# Tuning an antibody Fv against Modifier of suppressor tRNAs

The starting design was an antibody Fv that sat against Modifier of suppressor tRNAs mainly through its heavy chain. All structures and binding changes here are a computer model's predictions, not observations.

Target sequence: MYDVKRVIEICEEAYEKVEVVDMGNYTKIKTFYTKVCFFDEPCEMVCEYIVGVMESGIVVTRFKDKRMMVFKTIEEFSYWVGA

Starting design: VH: QVQLVQSGAEVKKPGSSVKVSCKASGGLHPRDAISWVRQAPGQGLEWMGWIKLDDGNTNYAQKFQGRVIITADESSNTAYMELNSLKSEDTAVYYCAKTRNNNLLLLLNPKAKLREIWGQGTMVTVSS VL: DIVLTQTPLSLPVSLGDQASISCRSSQSLLSKYGVSLLHWYLQKPGQSPKLLIYKVSNRASGVPDRFSGSGSGTDFTLKISRVEAEDLGVYFCSQNLLYRPRTFGAGTKLELK

This is the structural model for those sequences.
């Protein structure tokens, strides 16, 4: 079983900015990144996730549509989230 | 480690349509874009278009506008390219490519890496 | 569309030779941010293209240091310091300026003499 701190560290390496809220049984993580928007202007995109560490692995639920993703190892999670 | 696995080869008649799938074993991410590129026998690479996963926006090369539809299904980690009104000159190997990070991030951040992987290709043959 | 012209189209070599491949763009690829989105790919026989070099000079993960890229504006070069058998295949340059369709050079076939 691994620490949610490692999940947060991986997000911080992958994104320029994250905001973390400890909810006790789970953690909310907002990730921020820049993309090209209309007229070649940079804009900030925000994705919010609900993260829990369980015996089955790292469970990540995307807030906007409740899509749940399960990563069996920290390496799988790191690959998926990485820049 | 991670792969893009495309659907199998197809033989089509002129005027029909083809839909090629592209499954990402490492999953799809909102920062990903899926591009489709084709290569006619003995020819170079021709970009057809892309889809950005964070907003679903598509961009098609003018040559294919009106004939190509690119979609993605995040729940199945699969992207699709549909090409309609097939002609013999559409005979080619069709590749999907997954790119992490958009062009602006690559321009603004000198440390930004381009992470890009290609599928194995799908041969589409259009003949009478 | 931006045309990328590669020279030579065929480059016969012996193993151990240095190889140099040119890519010339019909328009400057220099962005207002001082960076060019000029990339190099290798397509080995029967395989899909694989990224070698991105943003002119950056090696992709797992690419040996015998590969190097350079150039600016409209003129770009890929060099291989010592060609190995695994390096044989067709090399493509590619550009991806904002607002423009992505385009590829016609390719340079690196083959044994």
């Amino acid at each position: 079983m691994y620490d949610v701190k490692r999940v947060i560290e991986i997000c911080e390496e992958a994104y320029e900015k994250v905001e973390v809220v400890d909810m006790g049984n789970y953690t909310k993580i907002k990730t921020f990144y820049t993309k090209v928007c209309f007229f070649d202007e940079p804009c900030e995109m925000v994705c919010e996730y609900i993260v829990g560490v369980m015996e089955s692995g790292i469970v990540v639920t995307r807030f906007k549509d409740k899509r749940m993703m399960v990563f069996k190892t920290i390496e799988e999670f790191s690959y998926w989230v990485g820049a | 480690q991670v792969q893009l696995v495309q659907s199998g080869a197809e033989v089509k008649k002129p005027g029909s349509s083809v839909k090629v799938s592209c499954k990402a074993s490492g999953g799809l991410h909102p920062r990903d874009a899926i591009s489709w590129v084709r290569q006619a026998p003995g020819q170079g690479l021709e970009w057809m278009g892309w889809i950005k996963l964070d907003d679903g926006n598509t961009n098609y090369a003018q040559k294919f506008q009106g004939r190509v539809i690119i979609t993605a299904d995040e729940s199945s980690n699969t992207a699709y390219m549909e090409l309609n009104s097939l002609k013999s000159e559409d005979t080619a190997v069709y590749y999907c490519a997954k790119t992490r990070n958009n062009n602006l991030l690559l321009l603004l951040n000198p440390k930004a890496k381009l992470r890009e992987i290609w599928g194995q290709g799908t041969m589409v043959t259009v003949s009478s | 569309d931006i045309v990328l012209t590669q020279t030579p189209l065929s480059l016969p070599v012996s193993l151990g030779d240095q190889a140099s491949i040119s890519c010339r763009s019909s328009q400057s690829l220099l962005s207002k941010y001082g960076v060019s989105l000029l990339h190099w790919y290798l397509q080995k026989p029967g395989q899909s293209p694989k990224l070698l070099i991105y943003k002119v000079s950056n090696r992709a993960s797992g690419v040996p240091d015998r590969f190097s890229g350079s150039g600016s504006g409209t003129d770009f070069t890929l060099k291989i310091s010592r060609v190995e058998a695994e390096d044989l295949g067709v090399y493509f340059c590619s550009q991806n300026l904002l607002y423009r369709p992505r385009t590829f050079g016609a390719g340079t076939k690196l083959e044994l003499k």

Numbering runs sequentially along each chain. H: and L: mark heavy- and light-chain residues, and unprefixed residues belong to the target.

CDR-H1 lay against Y15 and W80, while H:R31, H:R100 and H:R115 hydrogen-bonded to the backbone of the target's tail, from Y79 to A83. Along the strand from Y33 to V36, H:D54 and H:D55 formed salt bridges with K35, and CDR-H3 leaned alongside. Framework residue H:E74 paired with R62 and R67, and L:Y99 reached D40. Each round changed the baseline, the best design up to that point.

Round 1. One would expect the H:N102L variant to bind more tightly than the starting design. The CDR-H3 asparagine had hydrogen-bonded to the T34 backbone, whereas leucine made no lasting contact. Elsewhere, H:D54 picked up M45, H:N103 replaced H:L104 against K35, L:K32 met D40, and H:R31 lost its bond to A14. Any benefit was probably indirect, through the loops resettling. This became the baseline.

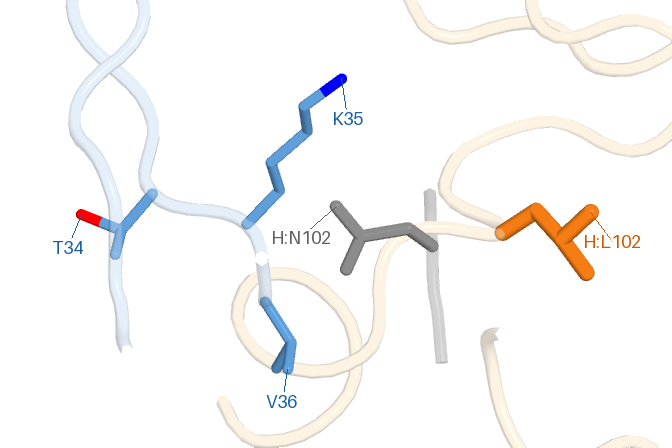
H:N102L beside T34, K35 and V36, with the old side chain in gray, the new one in orange and target residues in blue. Only one of the repeated predictions is pictured each time, with dashes for its possible hydrogen bonds; only those that persist from model to model count as bonds in the text.

Round 2. H:R31F was flagged for a possible loss of affinity. In CDR-H1, the arginine had rested against Y15 and Y33 while hydrogen-bonding to the backbone of V81 and G82. The variant could not be placed reliably. Phenylalanine might suit the tyrosines, but its ring cannot donate those hydrogen bonds, a likely cost. The baseline stood.

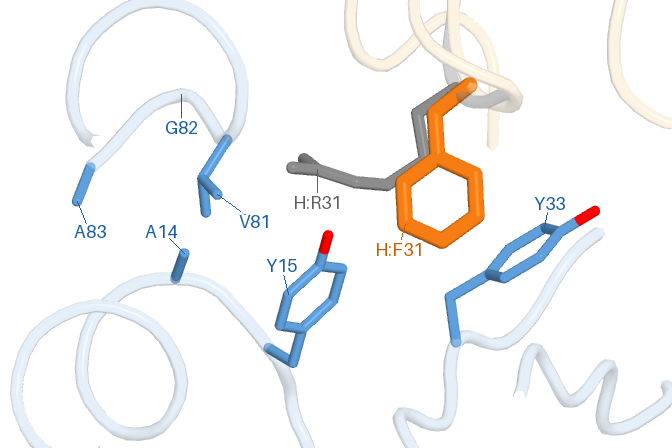
H:R31F with A14, Y15, Y33, V81, G82 and A83.

Round 3. H:D54N weakened predicted binding sharply. This CDR-H2 aspartate had combined a hydrogen bond to Y33, a salt bridge to K35 and packing against K35 and M45. With asparagine, no dependable binding position emerged. The two side chains are nearly the same shape, so the missing negative charge was the likely cause, and aspartate stayed.

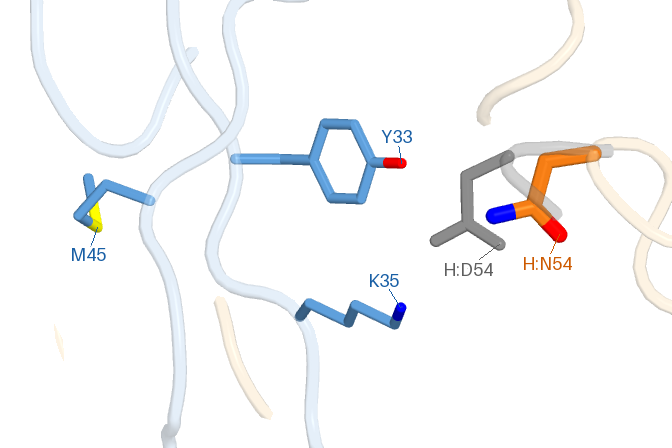
H:D54N with Y33, K35 and M45.

Round 4. With H:G27S, H:N103D and L:Y99N together, one would expect tighter binding than the baseline's. H:S27 touched M69, where glycine had made no regular contact. H:D103 stayed against K35, now with a complementary charge, and L:N99 traded tyrosine's faint contact with D40 for a hydrogen bond to the V36 backbone. H:L104 engaged T34 and H:R31 regained A14, though H:R31 and H:R100 lost bonds to the tail. No change could be credited alone, and all three were carried forward.

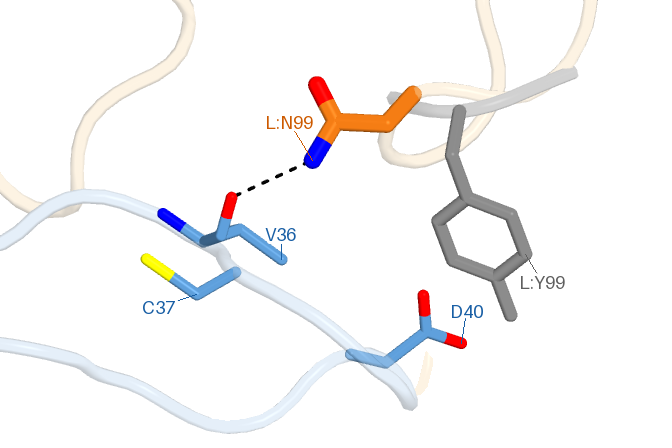
L:Y99N with V36, C37 and D40.

Round 5. The pair H:D103L and L:N99Y raised a flag for a possible large affinity loss. Leucine removed the charge beside K35, and tyrosine replaced the amide that had bonded to V36. The model found no convincing arrangement. Since earlier designs had accommodated L:Y99, suspicion leaned toward the leucine, though this round could not separate them. Neither was kept.

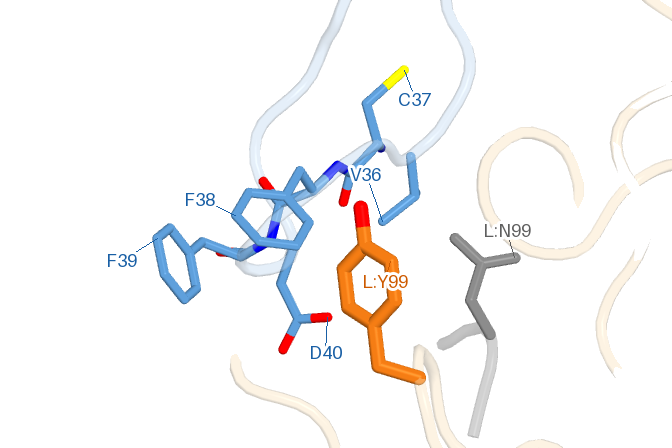
L:N99Y, laid onto the earlier design's pose, with V36, C37, F38, F39 and D40.

Round 6. H:R100K with H:D103E greatly weakened binding in the model. H:R100 had only grazed G82 in this baseline, H:D103 had rested on K35, and the variant's placement was uncertain. Both swaps preserved charge, suggesting that shape mattered at one or both sites: glutamate is longer than aspartate, and lysine lacks arginine's broad hydrogen-bonding tip. Both were dropped.

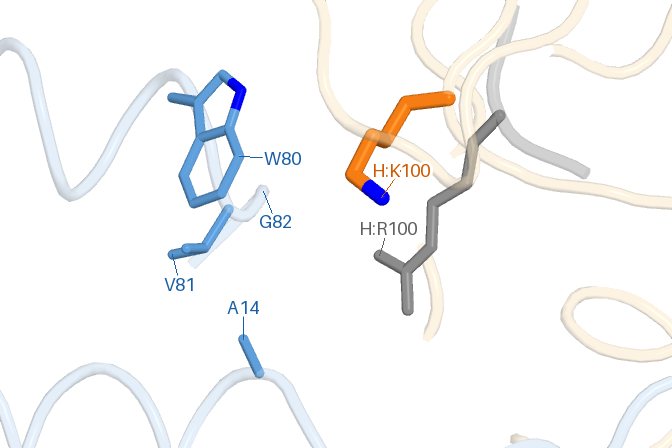
H:R100K, laid onto the earlier design's pose, with A14, W80, V81 and G82.

Round 7. A variant carrying H:D55Y, H:I117Y and L:Y33F would be expected to bind far more weakly. It gave up the acid paired with K35 and the hydroxyl of L:Y33, which had touched V36 and hydrogen-bonded to the D40 backbone. H:I117 had made no persistent contact. With no trustworthy complex to inspect, either polar loss was a plausible cause, and the added bulk could not be cleared. The baseline held.

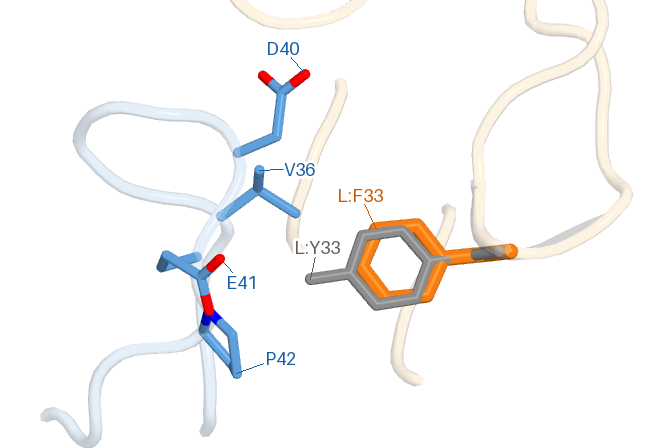
L:Y33F, laid onto the earlier design's pose, with V36, D40, E41 and P42.

Round 8. H:D103A alone drew a flag for a possible steep drop in affinity. Aspartate had lain against K35, and trimming it to a methyl group left no reliable fit. Neutral asparagine had served here earlier, so charge was probably not the whole story. A short, branched polar side chain may fit the strand or help shape CDR-H3. Aspartate remained.

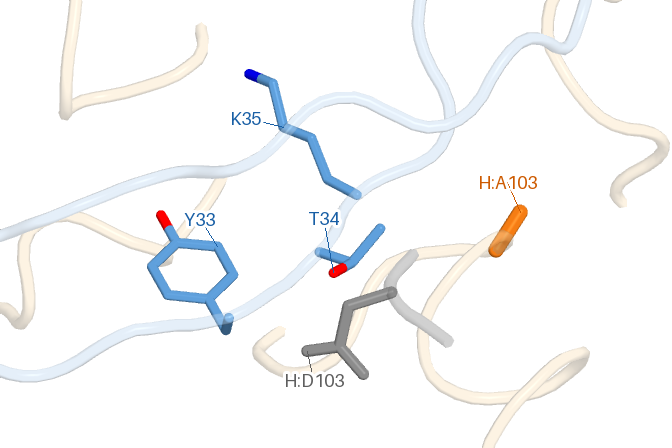
H:D103A, laid onto the earlier design's pose, with Y33, T34 and K35.

Round 9. Together, H:H29F, H:R100Y and H:L105A weakened predicted binding. H:F29 lay against W80, V81 and G82 but lacked histidine's hydrogen bond to Y15. H:Y100 lost arginine's light touch on G82, and H:A105 merely brushed E16 and T34, where leucine had nestled against Y15 and E16. H:D103 also left K35. New packing by H:P30 and H:L104 apparently did not compensate, and the set was discarded.

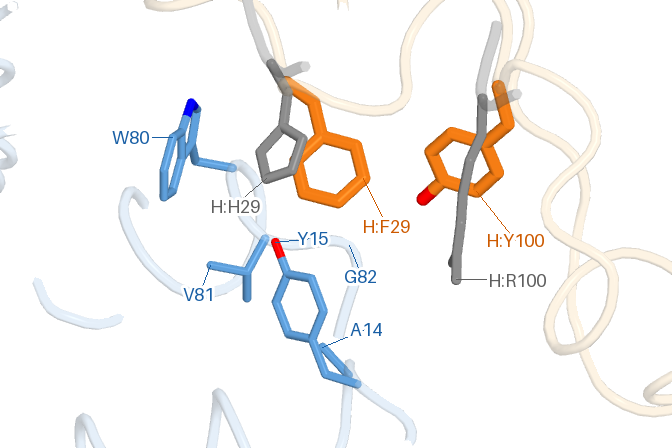
H:H29F and H:R100Y with A14, Y15, W80, V81 and G82.

Round 10. For H:H29V plus H:D55V, one would expect much weaker binding than the baseline's. Valine could reproduce neither histidine's hydrogen bond to Y15 nor aspartate's salt bridge to K35, and it offered W80 less surface. The model could not settle on a complex. Either substitution might have been responsible, and neither went forward.

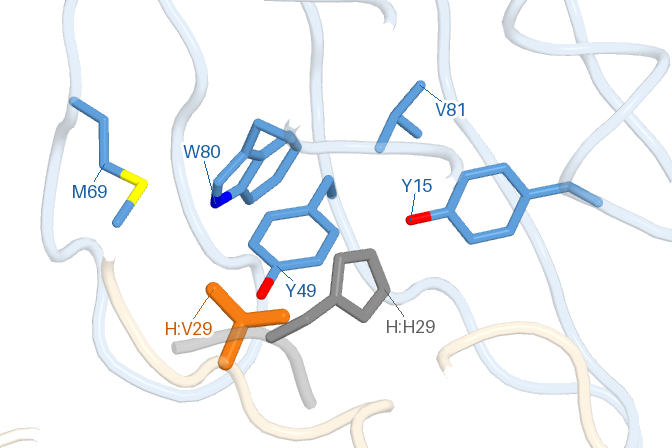
H:H29V with Y15, Y49, M69, W80 and V81.

Round 11. H:S27G with H:A33V was flagged as possibly making no difference to affinity. Returning to glycine exchanged the M69 contact for a glancing one with W80, while neither H:A33 nor H:V33 held on to the target. Unless the effects cancelled, the serine contributed little and both sites had some latitude. The baseline was unchanged.

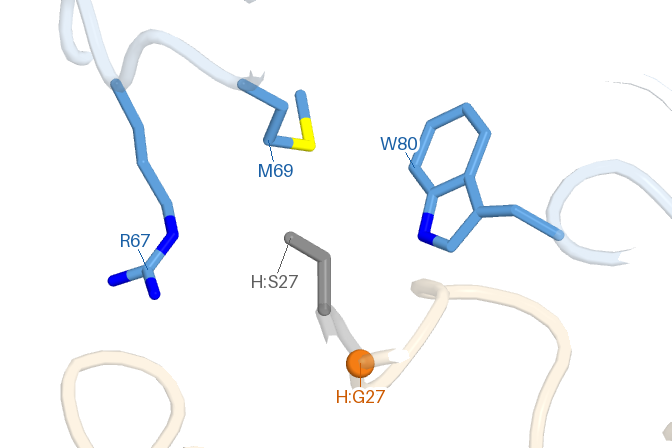
H:S27G with R67, M69 and W80.

Round 12. H:D54H with H:D103S severely weakened modelled binding. Both acids had sat against K35, with H:D54 also engaging Y33 and M45, and the variant had no well-defined position on the target. Losing two negative charges beside a lysine was a plausible explanation, in keeping with the single changes in rounds 3 and 8. Both aspartates stayed.

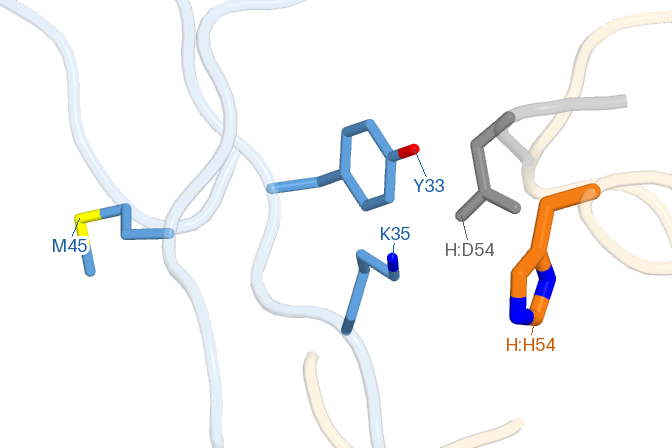
H:D54H with Y33, K35 and M45.

Round 13. One would expect the variant with H:L28F and H:L104I to bind much more tightly. H:F28 kept leucine's backbone hydrogen bond to W80, while H:I104 gave up T34 and only skimmed V36. H:R31 regained its bond to the V81 backbone, and H:R100 bonded to those of W80 and G82. H:E74 also shed a close approach to like-charged D65, though H:L105 lost E16 and L:N99 lost V36. The pair may have reshaped the loops for a better grip on the tail, and it became the baseline.

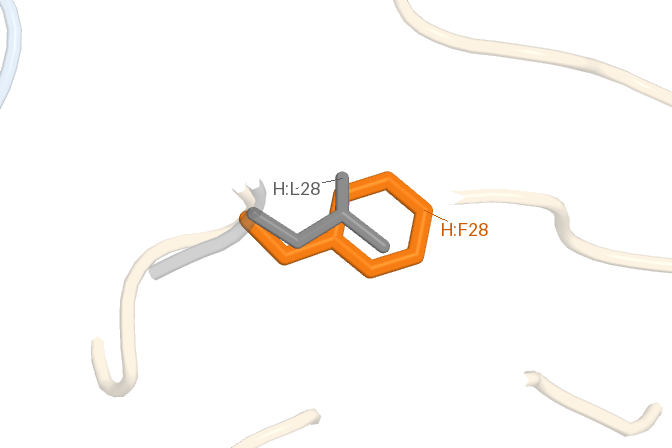
H:L28F, with no target residue close enough to be drawn.

Round 14. The flag on H:F28G was for a possible major affinity loss. Phenylalanine had bonded to W80 through its backbone, which glycine also has, yet the variant could not be docked with confidence. The contacts did not explain this. Perhaps a bulky hydrophobic residue, leucine or phenylalanine, braced CDR-H1 in a way flexible glycine could not. Phenylalanine was retained.

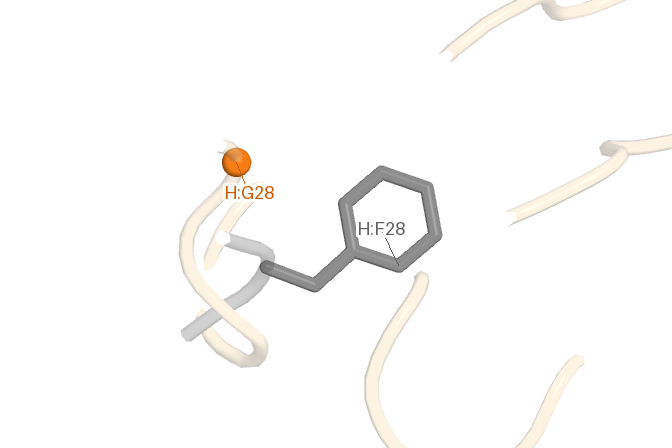
H:F28G, with no target residue close enough to be drawn.

Round 15. H:R100P strongly weakened computed binding. Arginine had been hydrogen-bonding to the W80 and G82 backbone, and the variant yielded no credible complex. Proline cannot donate those bonds and may also have distorted the base of CDR-H3. The change was rejected.

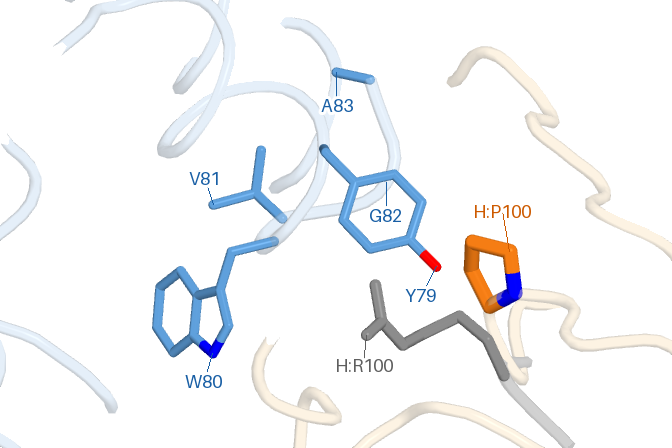
H:R100P with Y79, W80, V81, G82 and A83.

The best design overall came from round 13 and carried H:G27S, H:L28F, H:N102L, H:N103D, H:L104I and L:Y99N. It had a confidently modelled interface and was predicted to bind far more tightly than the start.

Final design: VH: QVQLVQSGAEVKKPGSSVKVSCKASGSFHPRDAISWVRQAPGQGLEWMGWIKLDDGNTNYAQKFQGRVIITADESSNTAYMELNSLKSEDTAVYYCAKTRNLDILLLLNPKAKLREIWGQGTMVTVSS VL: DIVLTQTPLSLPVSLGDQASISCRSSQSLLSKYGVSLLHWYLQKPGQSPKLLIYKVSNRASGVPDRFSGSGSGTDFTLKISRVEAEDLGVYFCSQNLLNRPRTFGAGTKLELK

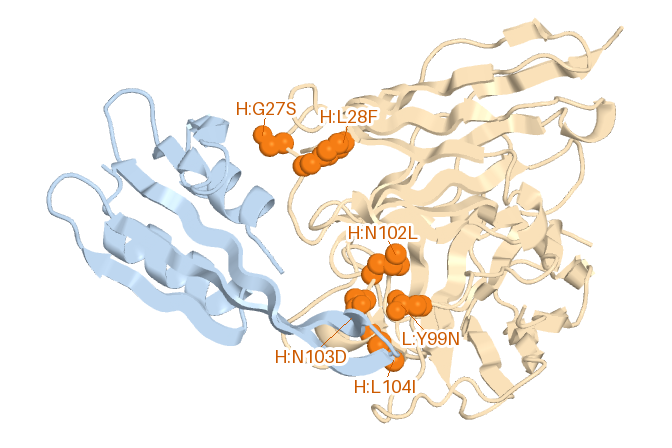
The whole final complex, with the target in pale blue, the binder in pale orange and side chains that differ from the start as orange spheres.

What did this target want? Around Y33, K35 and V36, the predictions favored short polar side chains, especially aspartate at H:54 and H:103. For the tail's backbone, they favored arginine's hydrogen-bond donors at H:31 and H:100, joined by the untested H:R115. They also favored bulky hydrophobic residues at H:28 and leucine at H:102, probably for loop shape. H:D55 at K35, H:H29 at Y15 and W80, H:L105 along the strand and L:Y33 at D40 looked worth keeping, though each was changed only in combination. On these predictions, the things to avoid were removing the acids around K35, replacing the tail-binding arginines with side chains that cannot match their hydrogen bonds, and putting glycine at H:28.